# Substitutions in an antibody Fv against a copper-transporting P-type ATPase

Target, a copper-transporting P-type ATPase from Bacillota (possibly a single domain): MLKKILIEGMSCNKCVAHVKEALEELKDAKSIEVNLQEKYAKVDTTSDDEEIKEKIDDAGYDVISIDNL

Starting Fv, with the heavy chain (HC) and light chain (LC) each numbered sequentially: VH: QVQLVESGGGVVRPGRSLRLSCAASGFDLDLRSMNWVRQAPGKGLEWVAYINLFTNEPYYRDSVKGRFTISRDDSKNTLYLQMNSLRTEDTAVYYCARNKRKGSPDYPYFGDFDVWGLGTTVTVSS VL: DIVMTQSPLSLSVTPGEPASISCRSSQSLLDSKGKYSLDWYLQKPGHSPQLLIYLASKRFSGVPDRFSGSGSGTEYTLKISRVEAEDVGVYYCMQSLQIPPTFGQGTKLEIK

Structure prediction before any mutation:
Amino acid sequence: MLKKILIEGMSCNKCVAHVKEALEELKDAKSIEVNLQEKYAKVDTTSDDEEIKEKIDDAGYDVISIDNL
Amino acid sequence: QVQLVESGGGVVRPGRSLRLSCAASGFDLDLRSMNWVRQAPGKGLEWVAYINLFTNEPYYRDSVKGRFTISRDDSKNTLYLQMNSLRTEDTAVYYCARNKRKGSPDYPYFGDFDVWGLGTTVTVSS
Amino acid sequence: DIVMTQSPLSLSVTPGEPASISCRSSQSLLDSKGKYSLDWYLQKPGHSPQLLIYLASKRFSGVPDRFSGSGSGTEYTLKISRVEAEDVGVYYCMQSLQIPPTFGQGTKLEIK
Repeated sequence: MLKKILIEGMSCNKCVAHVKEALEELKDAKSIEVNLQEKYAKVDTTSDDEEIKEKIDDAGYDVISIDNL
Repeated sequence: QVQLVESGGGVVRPGRSLRLSCAASGFDLDLRSMNWVRQAPGKGLEWVAYINLFTNEPYYRDSVKGRFTISRDDSKNTLYLQMNSLRTEDTAVYYCARNKRKGSPDYPYFGDFDVWGLGTTVTVSS
Repeated sequence: DIVMTQSPLSLSVTPGEPASISCRSSQSLLDSKGKYSLDWYLQKPGHSPQLLIYLASKRFSGVPDRFSGSGSGTEYTLKISRVEAEDVGVYYCMQSLQIPPTFGQGTKLEIK
């Protein structure tokens, strides 16, 4: 399912790489997009929202919301 | 496979210098904050130095400030510890260690050492 | 500097029995994000340290579920529900709330 994740704390190009790396660890992760200016990421995954939040939290960022697209 | 391998240890007299290297493989060193941690013979663990992945800002324990310099060469994927004016109290096994969590420029993390090297021994004796 | 105090400093355990190691900090390890900046490491004889627990209670990847961490504020506990021979070594807590990160003195775990 394609999800849009609003992320706080993502303030640099290295932060984009870190978020992408974290999302790549999700189940069946594909179609990963990270937008620094608008502070969101998108991923198609079979992982649930709690798993997504945990991966982003572990990377050192805060999930504001997760929406199904 | 993710791995850290230290080298450059040895036996030296007080007042001399050594440079330790920590070669990283399986990950990009400039995408992680890195540390040196030491262990004197028969003693516990003691943090020595940290370098921030975003800013390359170094931090040191007080007892090594002005004598030790942490740095890295991203083109060689290698972390360094330049140790000057060595003292007998610096005798230890030196480990390099990687921070698991990366953070942001405004919120660095100082722990979660998820990968450790094998260690290199530094002996400072007269 | 934040002082970390472990107890006991030495522990002798019969295989299959539980073990508990305490770690106390000289100040709260609560960070601005509501997390407790406390790690547990195991150093097996002749080996480098390895991460067991981070953020006081999160088990690192590949660590057996017989290991658990708990605590808040200034008091933290590592528990091993059933000690195995491979668990021998020295256990360290470490705070990472502020520079310098500081370790406890270590707790040596032996099999009885």

All structures and outcomes here were predicted rather than measured, and real binding may differ.

## Variant 1

Carrying HC serine 104 to methionine and LC tyrosine 54 to glycine, the binder was predicted to bind about as well as the starting design. Met104, in CDR-H3, lay against target Glu8 and Gly9, while framework LC Gly54 made no lasting contact. The starting design had no reliable placement for comparison, and it remained the parent sequence.

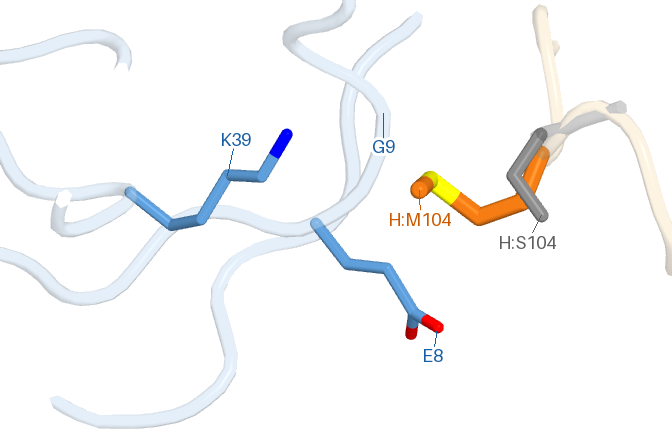
HC serine 104 to methionine near target Glu8, Gly9 and Lys39, with the old binder overlaid on the new pose (old side chain gray, new orange, target residues blue). The close-ups each come from a single predicted structure, whose polar contacts are dashed; some don't hold up in repeat predictions, and the text doesn't count them.

## Variant 2

The variant with HC lysine 100 to arginine and HC proline 105 to serine was predicted to bind the target worse. Neither it nor the parent sequence could be placed with confidence, so contacts could not explain the result. Both CDR-H3 substitutions were dropped.

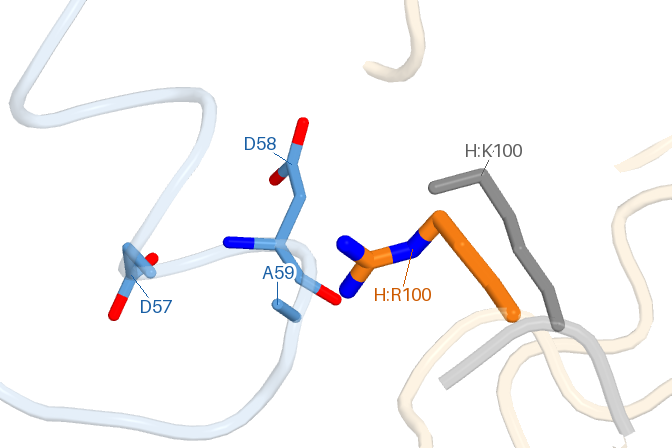
HC lysine 100 to arginine near target Asp57, Asp58 and Ala59.

## Variant 3

HC lysine 100 to phenylalanine was predicted to favor complex formation. The binder now took a defined position, with HC Phe100 resting against target Asp58. Exchanging a flexible, charged side chain for an aromatic ring may have helped CDR-H3 settle against the target helix. This variant became the parent sequence.

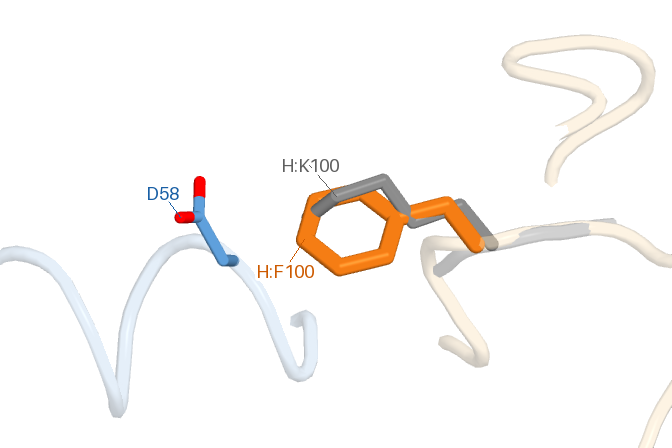
HC lysine 100 to phenylalanine beside target Asp58.

## Variant 4

In the variant with HC proline 105 to glutamine and LC tyrosine 54 to isoleucine, predicted recognition of the target was poorer than in the parent sequence. HC Pro105 had leaned on target Cys12, and LC Tyr54 had lain against target Asp58 and hydrogen-bonded to it. Without them, the binder had no dependable orientation. A looser CDR-H3 or the missing hydroxyl could have been responsible, and neither substitution was kept.

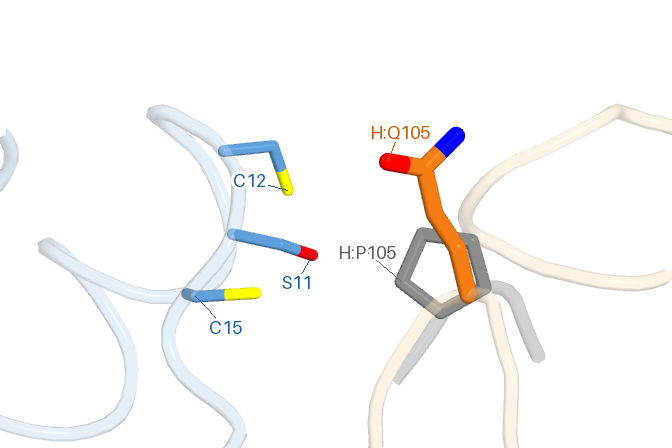
HC proline 105 to glutamine near target Ser11, Cys12 and Cys15.

## Variant 5

Following HC arginine 32 to histidine and LC tyrosine 54 to serine, predicted binding was reduced. Arg32, in CDR-H1, had formed a salt bridge with target Glu21, which the shorter, mostly neutral histidine only grazed. LC Ser54 lost the tyrosine's hold on target Asp58. Either loss at these acidic residues could have mattered, and the parent sequence stayed.

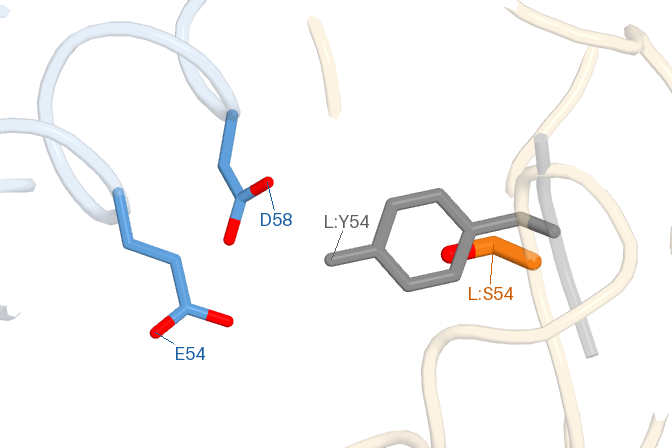
LC tyrosine 54 to serine near target Glu54 and Asp58.

## Variant 6

Carrying HC leucine 53 to glutamate and HC lysine 102 to phenylalanine, the binder was expected to bind better than the parent sequence. Glu53, in CDR-H2, kept a backbone hydrogen bond to target Lys14 and contact with target His18. It no longer packed against that lysine, but it added a hydrogen bond to the histidine, which a leucine side chain cannot make.

Phe102, in CDR-H3, lay against target His18 and Ala59, giving up the lysine's salt bridge to target Glu21. HC Leu31 also lost target Ala17 and His18, and HC Phe54 lost target Cys15. The new bond may have outweighed these losses, although neither substitution was tested alone. Both were carried forward.

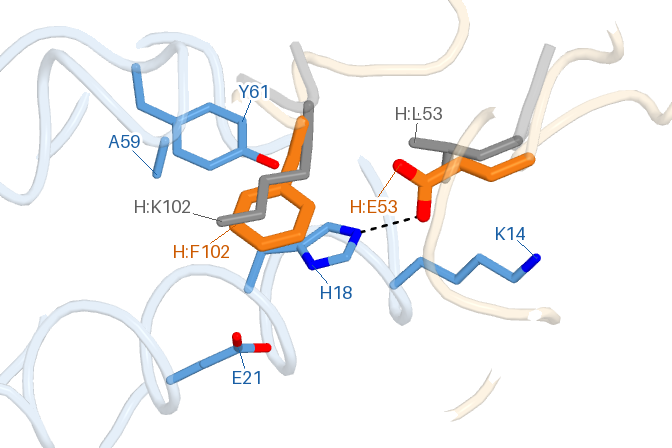
HC lysine 102 to phenylalanine and leucine 53 to glutamate among target Lys14, His18, Glu21, Ala59 and Tyr61.

## Variant 7

The LC lysine 58 to arginine variant was predicted to bind the target about as well as the parent sequence. Both side chains formed salt bridges from CDR-L2 to target Asp57 and Asp58, suggesting that positive charge mattered more here than shape. The lysine was retained.

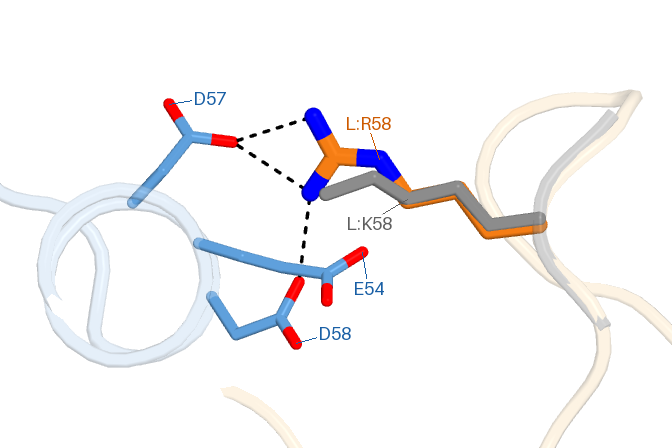
LC lysine 58 to arginine near target Glu54, Asp57 and Asp58.

## Variant 8

HC arginine 101 to asparagine with LC lysine 35 to arginine was predicted to disfavor complex formation. Asn101, in CDR-H3, still rested on target Asp58, but Arg35, in CDR-L1, lost the lysine's salt bridge to target Asp57. New contacts from HC Leu31 to target Ala17 and LC Lys33 to target Asp62 apparently did not compensate. The lost bridge or the reduced positive charge near an acidic helix may have been the cause. Neither substitution was kept.

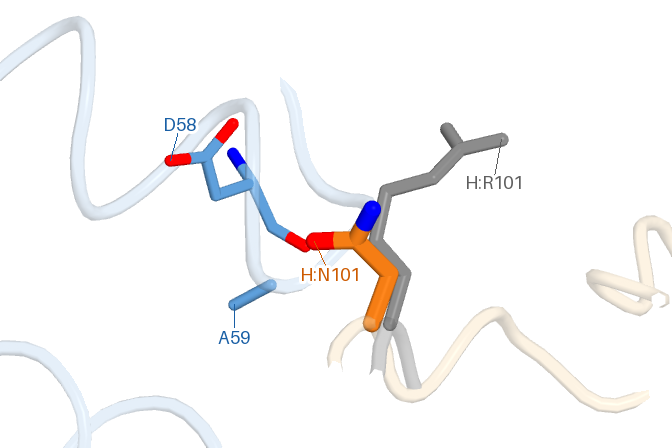
HC arginine 101 to asparagine beside target Asp58 and Ala59.

## Variant 9

In the variant with HC phenylalanine 100 to tyrosine and HC arginine 101 to asparagine, modelled recognition was poorer than in the parent sequence. HC Phe100 had by now only skimmed target Asp58, and the tyrosine made similarly faint contact with target Glu25, Lys55 and Asp58. HC Asn101 merely brushed target Asp58 and Ala59, while HC Leu31 gained target Ala17. Because variant 8 shared the asparagine, losing the arginine was a plausible common cause. The parent sequence stayed.

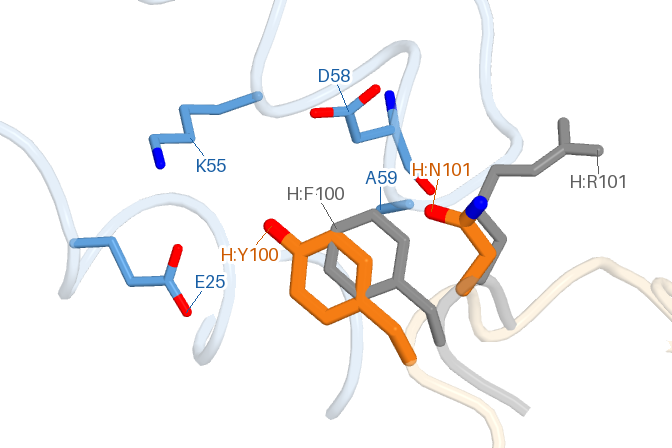
HC arginine 101 to asparagine and phenylalanine 100 to tyrosine near target Glu25, Lys55, Asp58 and Ala59.

## Variant 10

Following HC arginine 101 to glutamate, predicted binding was greatly reduced. The arginine had rested on target Asp58, whereas with glutamate the binder could no longer be placed reliably. A carboxylate here was probably repelled by the acidic helix, suggesting that charge mattered even without a salt bridge. The arginine was retained.

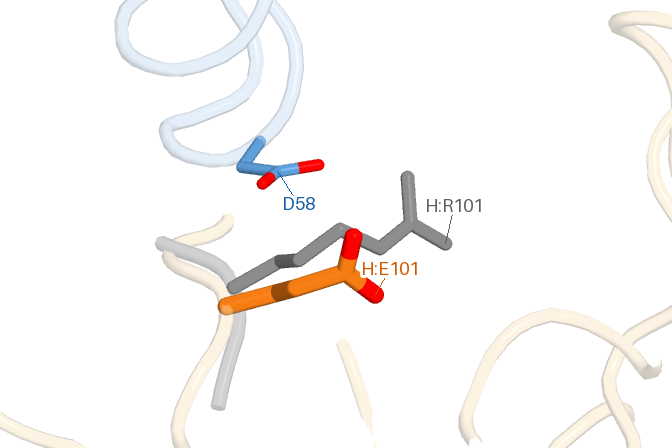
HC arginine 101 to glutamate beside target Asp58.

## Variant 11

Carrying HC glutamate 53 to aspartate and HC phenylalanine 102 to lysine, the binder was predicted to bind like the parent sequence. HC Asp53 kept the hydrogen bonds to target Lys14 and His18 but no longer lay against the histidine. HC Lys102 touched target His18, bridged to target Glu21 and bonded backbone to backbone with target Ala59. The HC Gly103 backbone also bonded to target His18.

Meanwhile, HC Leu31 and the like-charged HC Arg72 lost contact with target Lys14, and LC Lys35 lost its bridge to target Asp57. Gains and losses appeared to cancel, and the parent sequence stayed.

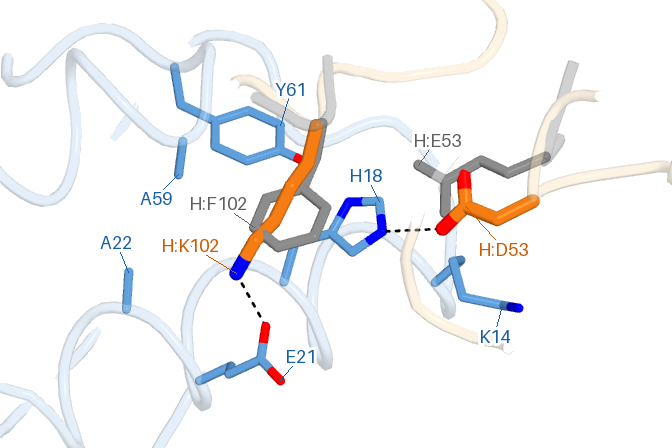
HC phenylalanine 102 to lysine and glutamate 53 to aspartate among target Lys14, His18, Glu21 and Ala59.

## Variant 12

The variant with HC phenylalanine 102 to leucine and LC tyrosine 54 to alanine was expected to bind the target worse. HC Leu102 kept target His18 but lost target Ala59, and LC Ala54 no longer reached target Asp58. The smaller side chains probably left this helix end too loosely held, despite a new backbone hydrogen bond from HC Gly103 to target His18. Both were dropped.

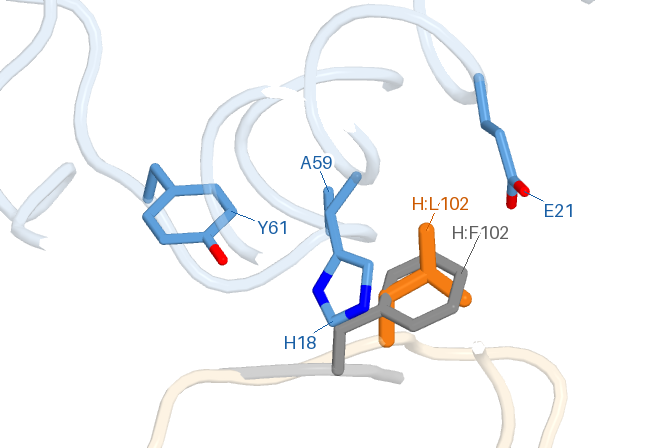
HC phenylalanine 102 to leucine near target His18, Glu21, Ala59 and Tyr61.

## Variant 13

HC phenylalanine 102 to lysine with LC tyrosine 54 to arginine was predicted to favor complex formation. LC Arg54 replaced the tyrosine's hydrogen bond and packing at target Asp58 with a salt bridge. HC Lys102 stayed against target His18 and exchanged packing at target Ala59 for a hydrogen bond between backbones. LC Lys33 gained a bridge to target Asp62, while those from HC Arg32 to target Glu21 and LC Lys35 to target Asp57 disappeared.

Variant 11 had restored the same lysine without a net gain, which pointed toward the arginine's charge, though no variant isolated it. Both substitutions entered the parent sequence.

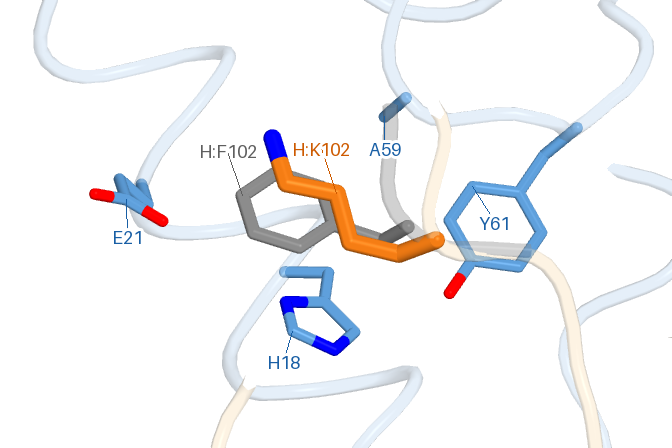
HC phenylalanine 102 to lysine near target His18, Glu21, Ala59 and Tyr61.

## Variant 14

In the variant with HC tyrosine 109 to phenylalanine and LC lysine 35 to asparagine, predicted recognition was poorer than in the parent sequence. Phe109, in CDR-H3, still covered target Gly60 but lacked the hydroxyl that had bonded to its backbone. Neither residue at LC 35 made steady contact, although LC Lys58 lost a salt bridge to target Glu54. Either lost interaction could have contributed, and neither substitution was kept.

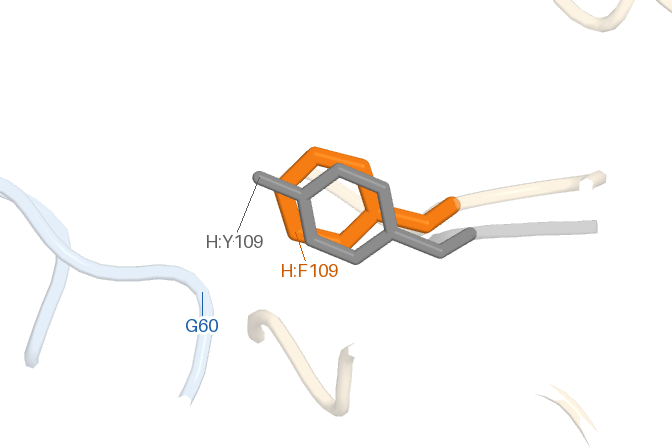
HC tyrosine 109 to phenylalanine beside target Gly60.

## Variant 15

Following HC leucine 31 to phenylalanine and HC phenylalanine 54 to serine, computed binding was sharply reduced. Phe54, in CDR-H2, had nestled against target Cys12, Lys14 and His18, whereas serine only grazed the lysine. Phe31, in CDR-H1, kept target Lys14 and added target Ala17 and His18. HC Arg101 also reached target Gly60, and HC Asp106 bonded to target Ser11. These additions seemingly could not replace the ring at HC 54, though the bulkier HC Phe31 may also have hurt. The parent sequence stayed.

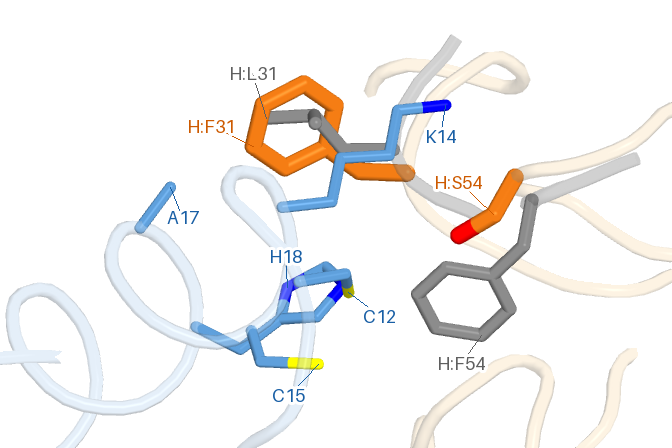
HC leucine 31 to phenylalanine and phenylalanine 54 to serine among target Cys12, Lys14, Cys15, Ala17 and His18.

## Variant 16

Carrying HC glycine 103 to histidine, the binder was predicted to bind far worse than the parent sequence. The backbone of this CDR-H3 glycine had hydrogen-bonded to target Ala59 and Tyr61, which histidine scarcely touched. HC Lys102 also lost its bond to target Ala59, and packing loosened between HC Pro105 and target Cys12 and between HC Glu53 and target His18. A side chain here probably kept the loop from lying close, outweighing contacts regained by HC Leu31 and Arg32. The glycine was retained.

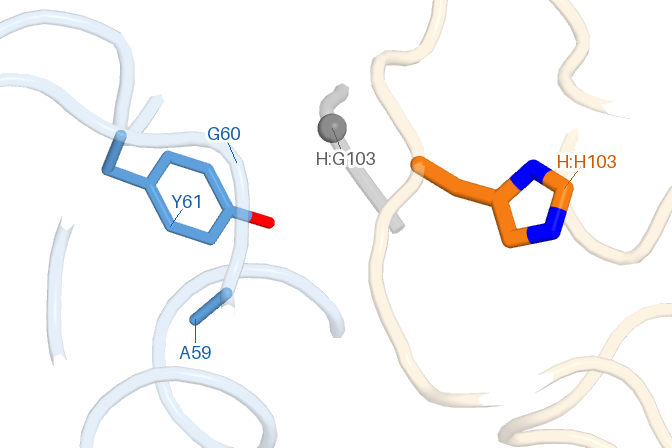
HC glycine 103 to histidine near target Ala59, Gly60 and Tyr61.

## Variant 17

The variant with HC leucine 31 to histidine and HC glycine 103 to isoleucine was predicted to bind the target far worse. HC Ile103 only brushed target His18, and the loop's backbone bonds to target Ala59 and Tyr61 vanished again. HC His31 left target Lys14 to hydrogen-bond with target Glu21, and HC Asp30 lost its bridge to that lysine. HC Lys102 gained a bridge to target Glu21, and HC Ser104 met target Tyr61. Given variant 16, losing glycine was the likelier cause. Both substitutions were dropped.

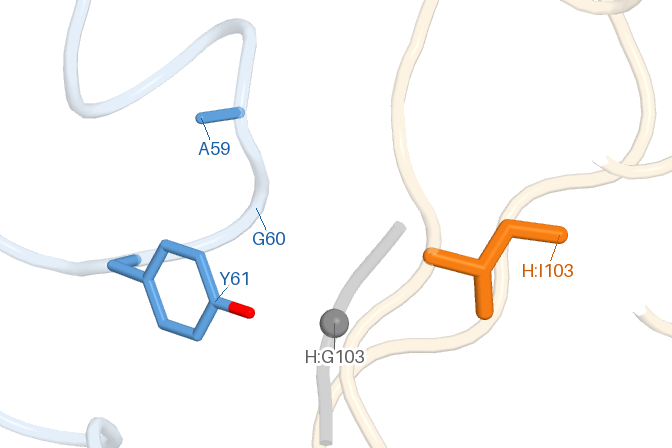
HC glycine 103 to isoleucine near target Ala59, Gly60 and Tyr61.

## Final design

Variant 13 was the best overall, differing from the start by HC Glu53, HC Phe100 and LC Arg54. It was predicted to bind far better than the starting design, with moderate confidence in the modelled interface.

Final sequence: VH: QVQLVESGGGVVRPGRSLRLSCAASGFDLDLRSMNWVRQAPGKGLEWVAYINEFTNEPYYRDSVKGRFTISRDDSKNTLYLQMNSLRTEDTAVYYCARNFRKGSPDYPYFGDFDVWGLGTTVTVSS VL: DIVMTQSPLSLSVTPGEPASISCRSSQSLLDSKGKYSLDWYLQKPGHSPQLLIRLASKRFSGVPDRFSGSGSGTEYTLKISRVEAEDVGVYYCMQSLQIPPTFGQGTKLEIK

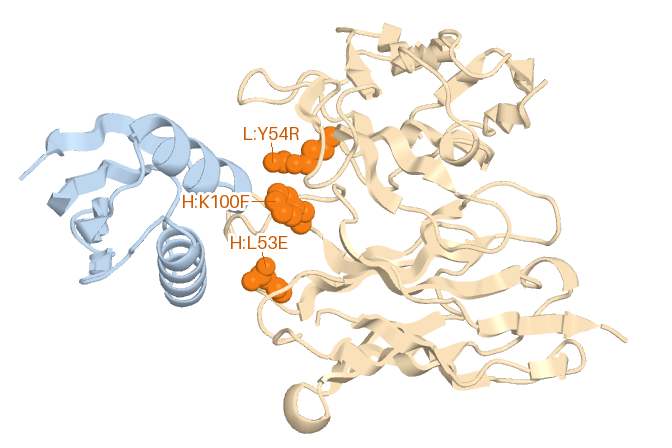
The final complex, with the target pale blue, the binder pale orange and side chains that differ from the start as orange spheres.

## What this target wants from a binder

The predictions favored positive charge facing target Glu54, Asp57, Asp58 and Asp62, supplied by LC Arg54, LC Lys33, HC Arg101 and either lysine or arginine at LC 58. Beside target Asp58, they preferred phenylalanine to lysine at HC 100, the only gain traced to a single substitution.

Along target Ala59 to Tyr61, they favored close backbone contact from HC Lys102 and Gly103, with a tyrosine hydroxyl at HC 109. Around target Cys12, Lys14 and His18, the favored design combined nonpolar HC Leu31, Phe54 and Pro105 with acidic HC Asp30 and Glu53.

The clearest things to avoid were a bulky side chain at HC 103 and negative charge at HC 101. Small side chains at HC 54 or LC 54 also fared poorly once the binder had a defined position, though always alongside another substitution. New contacts elsewhere did not rescue predicted binding when these central ones were lost.